The target is a bacterial CopG family transcriptional regulator.

Target sequence: MITEVTSKLNPSANHIPEENSKQLIAKARVLNFRLTEVYKEILEAEASRTRQSKTTILKAALAAFDSLDENRKNHWLLESAKLG

Starting binder sequence: SSGKSKAERKAERQARVKALKEKMRPQLKRVKASPNKEAAKPVAILIIHLLSLLDAFPFEEDDDDEVIDLIARIFDKAAKAFDAQ

Folding the sequences together gives this model.
């Protein structure tokens, strides 16, 4: 019936941009829910592993992303859609 | 921090988060409606990531203002670059 599977599952190959913007919106909502859970898990695990606060982990990750040039940012953004 | 309670500072952070989401959601709609789908795709994904972070993170501590600042900076740069096209 309804089965909830978190994390690592799937990325799925998303077929954007298609003929239907409603399909893109539905994919965005699914991606948002999956990413929210992934972020909660990553922040908890990394904070525990490093003995740093979640705030510190997140600041470091955001600063690292912000430091990338455009091509590298786009690469990782497109890769992230495959994972989540 | 001085002169305000911990609860008041948290409420201010929550208001900042809410305002940032309200700024980001219309931008996401514009990006999704763009005929330039190749340029739009990574920007839409980025905004979804940033909205997800704002939903996942509780912003309980004073230092979390720095997280909000970074999210806003990343969003503003991407939105400005996209809108300039």
């Amino acid at each position: 019936m309804i089965t909830e599977v978190t994390s690592k599952l799937n990325p799925s190959a998303n077929h954007i941009p298609e003929e239907n913007s409603k399909q893109l919106i539905a994919k965005a909502r699914v991606l948002n829910f999956r990413l929210t859970e992934v972020y909660k898990e990553i922040l908890e695990a990394e904070a525990s592993r490093t003995r740093q606060s979640k705030t510190t982990i997140l600041k470091a990750a955001l600063a690292a992303f912000d430091s990338l040039d455009e091509n590298r940012k786009n690469h990782w953004l497109l890769e992230s859609a495959k994972l989540g | 921090s001085s002169g305000k309670s911990k609860a008041e500072r948290k409420a201010e952070r929550q208001a900042r988060v809410k305002a940032l989401k309200e700024k980001m959601r219309p931008q996401l709609k514009r990006v999704k409606a763009s005929p330039n789908k190749e340029a739009a795709k990574p920007v839409a994904i980025l905004i979804i990531h940033l909205l997800s972070l704002l939903d996942a993170f509780p912003f309980e501590e004073d230092d979390d203002d720095e997280v909000i600042d970074l999210i806003a900076r990343i969003f503003d740069k991407a939105a400005k670059a996209f809108d300039a096209q």

All structures and binding effects described here are predicted by computation, and none has been measured.

V67Y gives a large predicted loss relative to the starting design, which is the initial template. V67, in binder helix 3, rests against target L58 and K59, whereas the mutant cannot be placed on the target with confidence. The tyrosine ring is probably too bulky for this space.

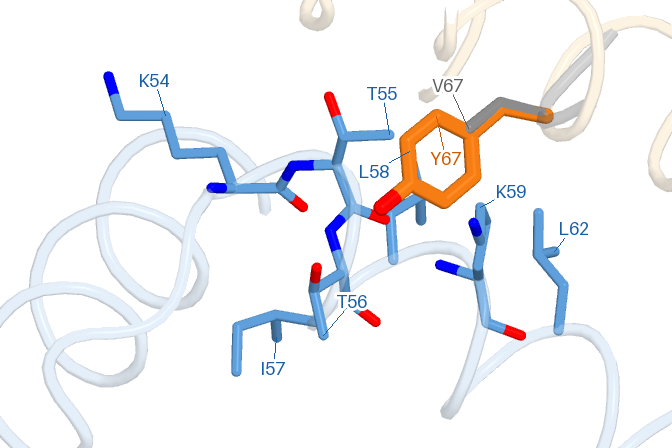
V67Y overlaid on the template's pose near target L58 and K59, with the old side chain gray, the new one orange and target residues blue. Dashes in these pictures mark polar contacts in a single prediction; a bond that most other predictions lack is treated as absent in the text.

F57A/D64E is predicted to weaken binding. Binder loop residue F57 touches target L43, K54, T55 and L58, but alanine makes no consistent contact. In helix 3, E64 only grazes target T55, to which D64 hydrogen-bonds. Either substitution could be responsible.

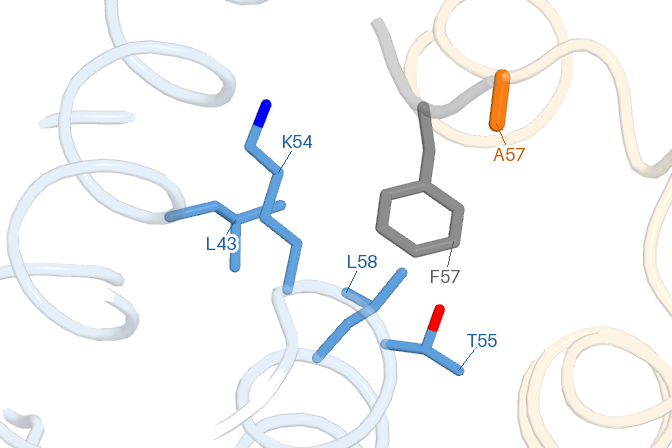
F57A with target L43, K54, T55 and L58.

H49D is a far poorer predicted binder. H49, in binder helix 2, lies against target L35 and Y39 and hydrogen-bonds to Y39 and S80; with aspartate, no reliable complex emerges. The shorter side chain may fail to span these partners while burying a negative charge.

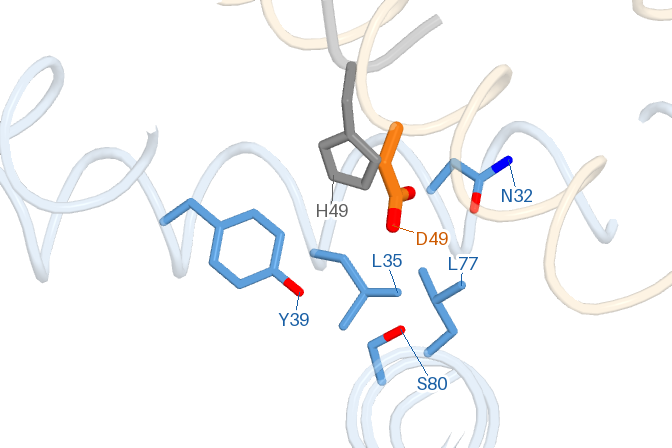
H49D with target L35, Y39 and S80.

With S52N, predicted affinity is lower. S52, in binder helix 2, hydrogen-bonds to the side chain and backbone of target N32 and fits against L35 and Y39. Asparagine only brushes L35, the binder shifts, and its H49 loses the hydrogen bond to target Y39. The site appears too tight for the larger residue.

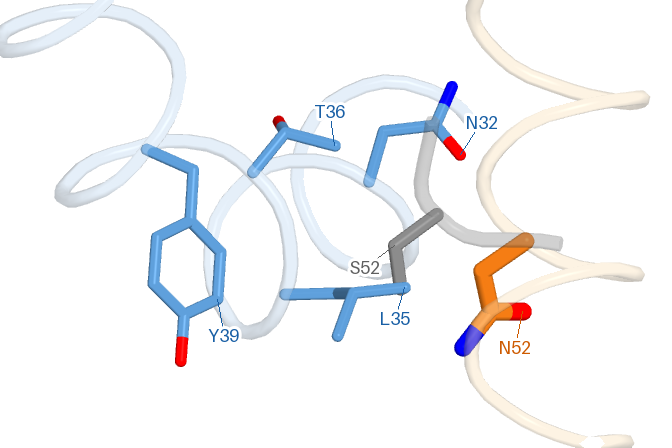
S52N with target N32, L35, T36 and Y39.

D64L leaves predicted binding essentially unchanged, and the template is retained. Leucine replaces the hydrogen bond to target T55 with a nonpolar contact. Binder D63 also reaches T55, while binder F57 loses target K54 and T55. The hydrogen bond thus seems replaceable.

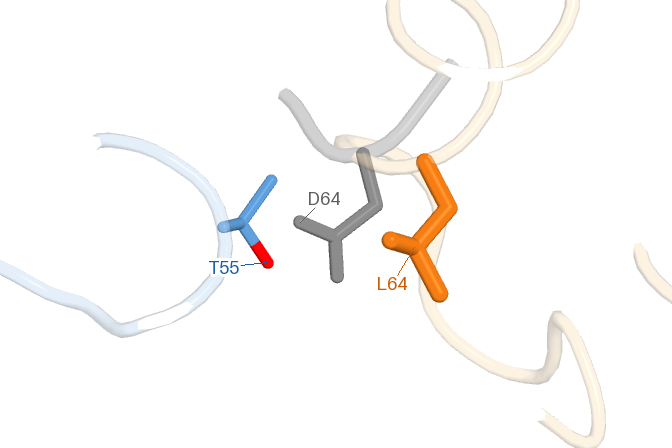
D64L with target T55.

H49Q reduces predicted binding. Glutamine preserves the hydrogen bonds to target Y39 and S80 but lacks the ring's packing against L35 and Y39. Binder S52 and L53 also lose contact with Y39. Histidine therefore seems to contribute shape as well as polar groups.

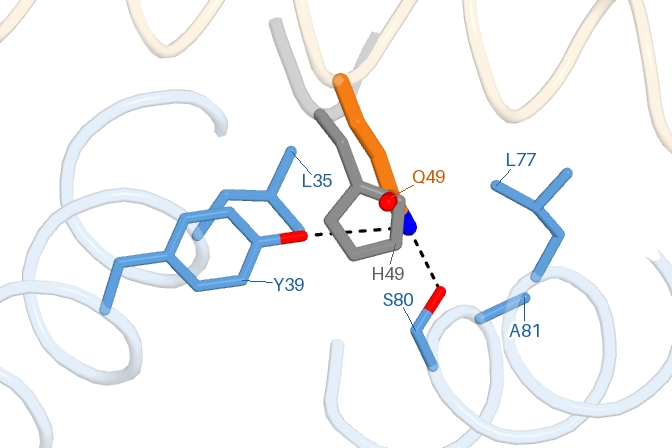
H49Q with target L35, Y39 and S80.

L53I is predicted to strengthen binding and becomes the template. Both side chains at this position in binder helix 2 contact target Y39 and L58. Branching nearer the backbone may fit this hydrophobic patch better, although the contacts themselves show no difference.

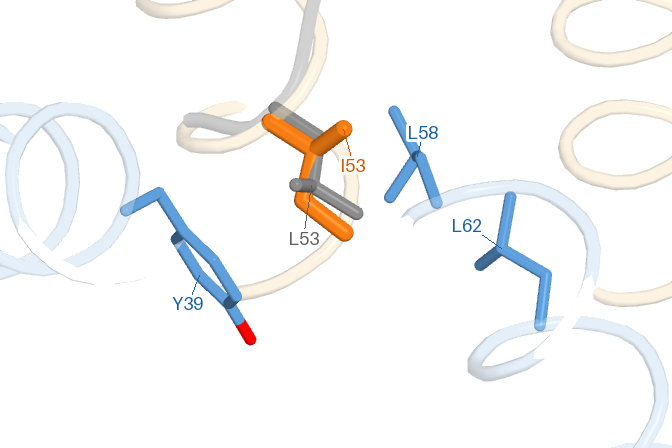
L53I with target Y39, L58 and L62.

For L46V, predicted affinity is much lower. Valine, in binder helix 2, still touches target F65 and L77, as leucine does. However, binder I45 loses target L78 and A81, and binder I48 loses N32, although binder H49 gains contact with Y39. The shorter side chain may change how the helix seats.

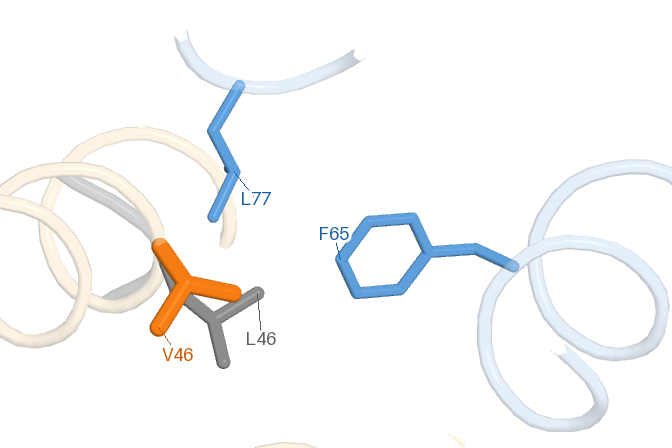
L46V with target F65 and L77.

D64N produces a predicted loss, even though asparagine keeps the hydrogen bond to target T55. Farther away, binder I48 separates from target L31, and binder S52 loses its bond to the backbone of target N32. Removal of the charge is an unlikely explanation by itself, since leucine is tolerated, and the local contacts offer no other.

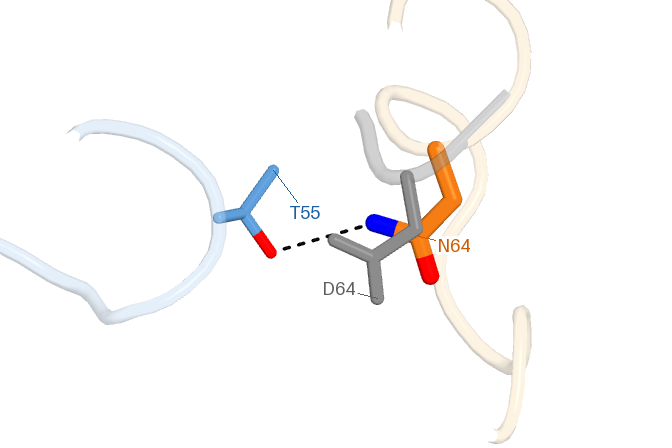
D64N with target T55.

S52N, now on the L53I template, again lowers predicted affinity. Serine's hydrogen bonds give way to glancing contacts with target N32, T36 and Y39. Binder I48, H49 and A56 lose target L31, L35 and K40, respectively, consistent with a larger side chain holding helix 2 away from the surface.

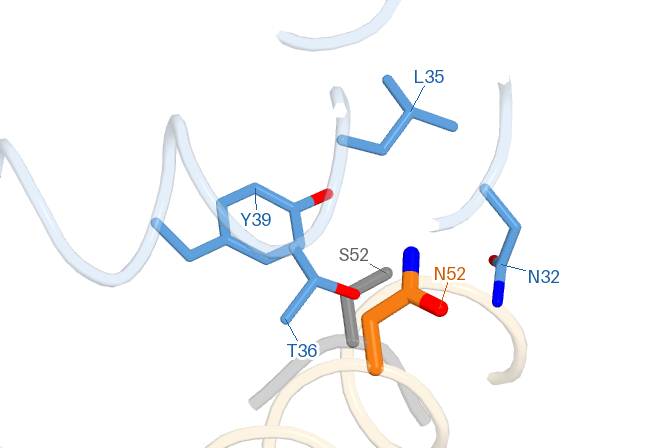
S52N in the L53I background, with target N32, L35, T36 and Y39.

S52L/R73Q is predicted to weaken binding greatly. Leucine cannot form serine's hydrogen bonds to target N32 and only skims T36. In binder helix 3, the salt bridge from R73 to target D66 becomes a neutral hydrogen bond. Binder I45 and I48 also lose hydrophobic contacts. Crowding at position 52 would agree with the asparagine mutants, but the two substitutions are not separated.

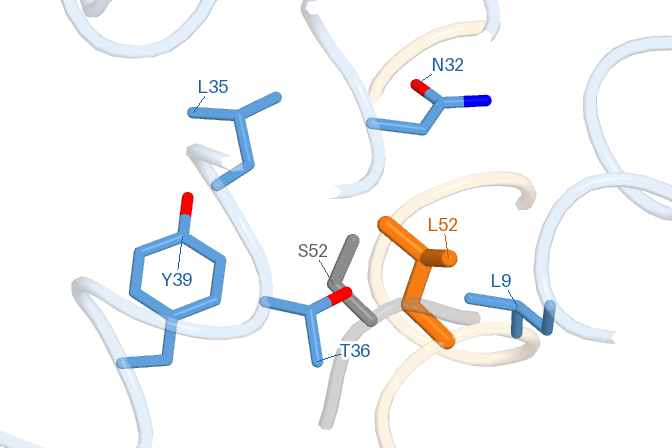
S52L with target N32, L35, T36 and Y39.

F57H yields a predicted gain and is carried into the template. Histidine keeps the loop's contacts with target K54 and L58 but gives up L43 and T55, while binder A56 and V67 lose target K40 and K59, respectively. A smaller, more polar ring may suit the surroundings of K54, but the reduced contacts do not explain the gain.

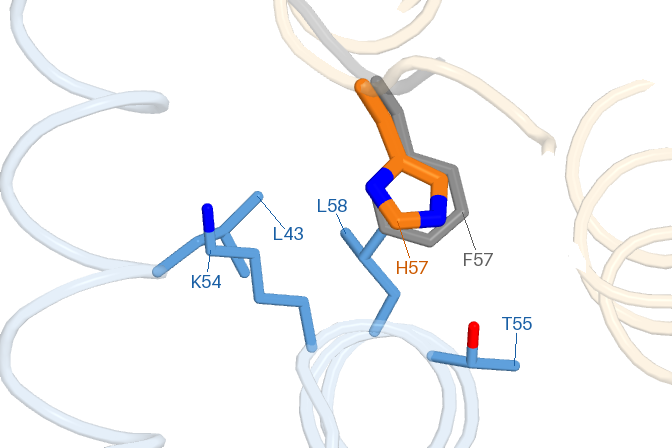
F57H with target L43, K54, T55 and L58.

K41L/L46P, both in binder helix 2, causes a large predicted loss. K41 lies against target L78, whereas leucine makes only marginal contact with S21 and L24. P46 retains target L77 but loses F65, and binder P42 and I45 lose target N74 and A81, respectively. Proline may distort the helix and, like valine, underfill the site, although its effect cannot be separated from that of K41L.

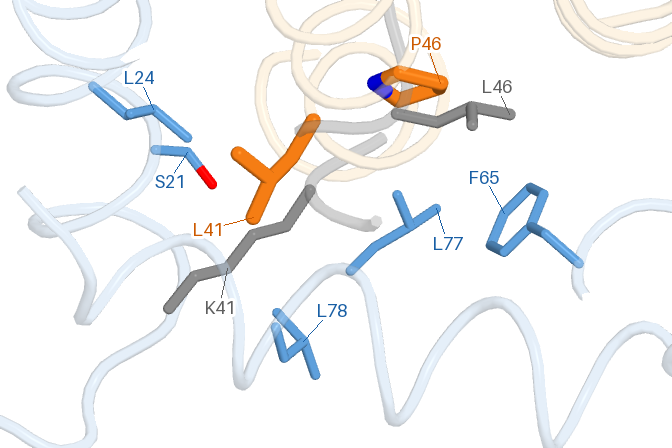
K41L/L46P with target S21, L24, F65, L77 and L78.

With V67T, predicted binding is about the same, and the template keeps valine. Threonine maintains contact with target L58, reaches K59, and hydrogen-bonds to the side chain and backbone of T55, while binder I74 loses target F65. The new bonds may merely repay the cost of burying a hydroxyl. Taken with V67Y, this suggests that size matters more than polarity here.

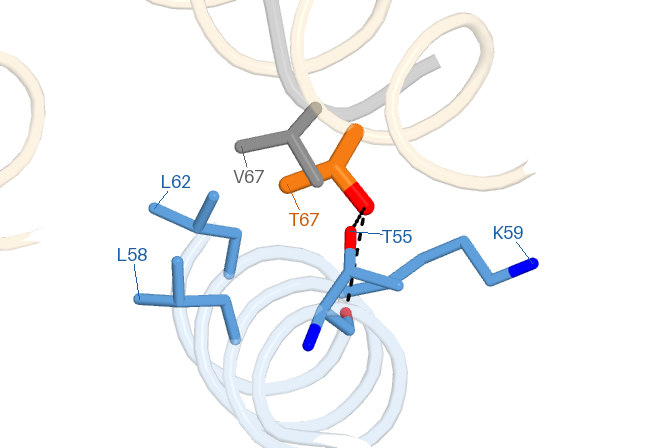
V67T with target T55, L58, K59 and L62.

K32L/I71M is a better predicted binder, and both substitutions enter the template. In binder helix 1, K32 touches target L24, while leucine reaches both L24 and I25, a suitable pairing of nonpolar side chains. In helix 3, methionine contacts target L62, as isoleucine does. Binder V67 regains target K59, and binder L70 trades K59 for A63. Added hydrophobic packing is a plausible cause, but neither substitution is tested alone.

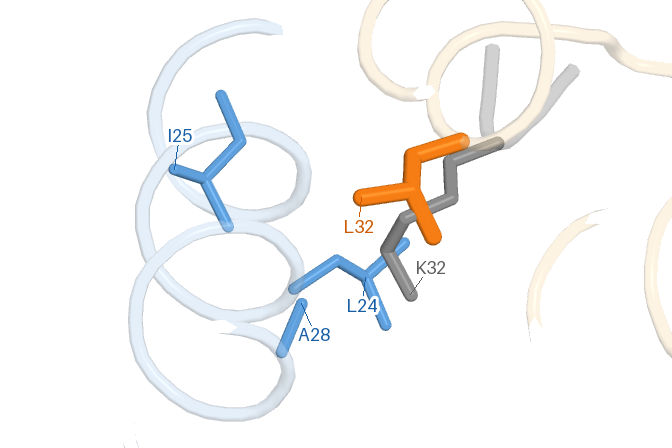
K32L with target L24, I25 and A28.

I45A/E66L sharply reduces predicted binding. In the template, I45 of helix 2 nestles against target L77, L78 and A81, and E66 of helix 3 forms a salt bridge with target K59. The mutant has no dependable bound arrangement. Alanine presumably leaves a hydrophobic gap and leucine cannot pair with the lysine's charge, but their individual shares are unknown.

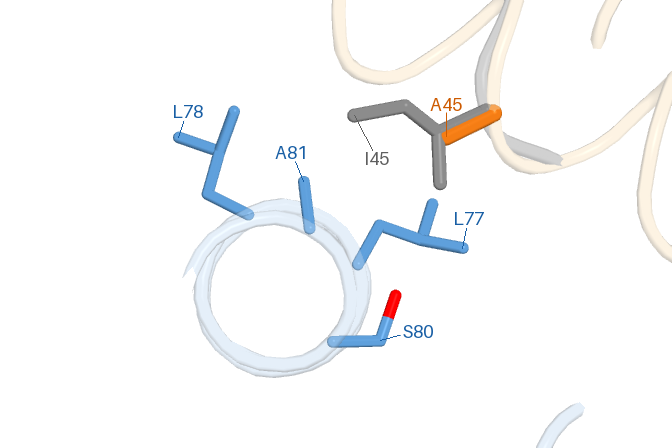
I45A overlaid on the template's pose, with target L77, L78, S80 and A81.

The best design overall carries K32L/L53I/F57H/I71M. Its predicted binding is much stronger than that of the starting design, and its interface is modelled with confidence.

Final binder sequence: SSGKSKAERKAERQARVKALKEKMRPQLKRVLASPNKEAAKPVAILIIHLLSILDAHPFEEDDDDEVIDLMARIFDKAAKAFDAQ

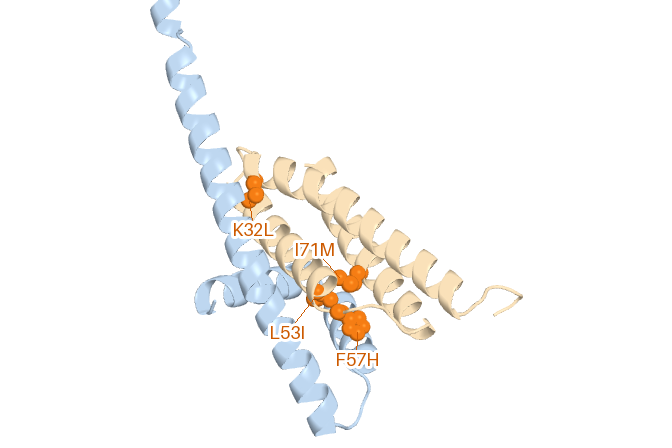
The final complex, with the target pale blue, the binder pale orange and side chains that differ from the start shown as orange spheres.

For this target, the predictions favor a closely fitted binder helix 2. Full-sized aliphatic side chains at binder positions 45 and 46 cover target F65, L77, L78 and A81, and isoleucine is preferred to leucine at 53, against Y39 and L58. Two polar binder residues sit among them: H49, combining ring packing with hydrogen bonds to target Y39 and S80, and the small S52, bonded to target N32.

Elsewhere on the binder, the predictions favor histidine over phenylalanine at 57, a compact valine or threonine at 67, and aspartate or leucine at 64. L32, beside target L24 and I25, and M71, beside target L62, are favored as a pair. The best design also keeps salt bridges from binder E66 to target K59 and from binder R73 and K77 to target D66, though none is tested in isolation.

The predictions disfavor shortening binder L46, replacing H49 with aspartate or glutamine, enlarging S52, and placing asparagine at 64 or a bulky ring at 67. The combinations involving alanine at 45 or 57, or proline at 46, are also best avoided.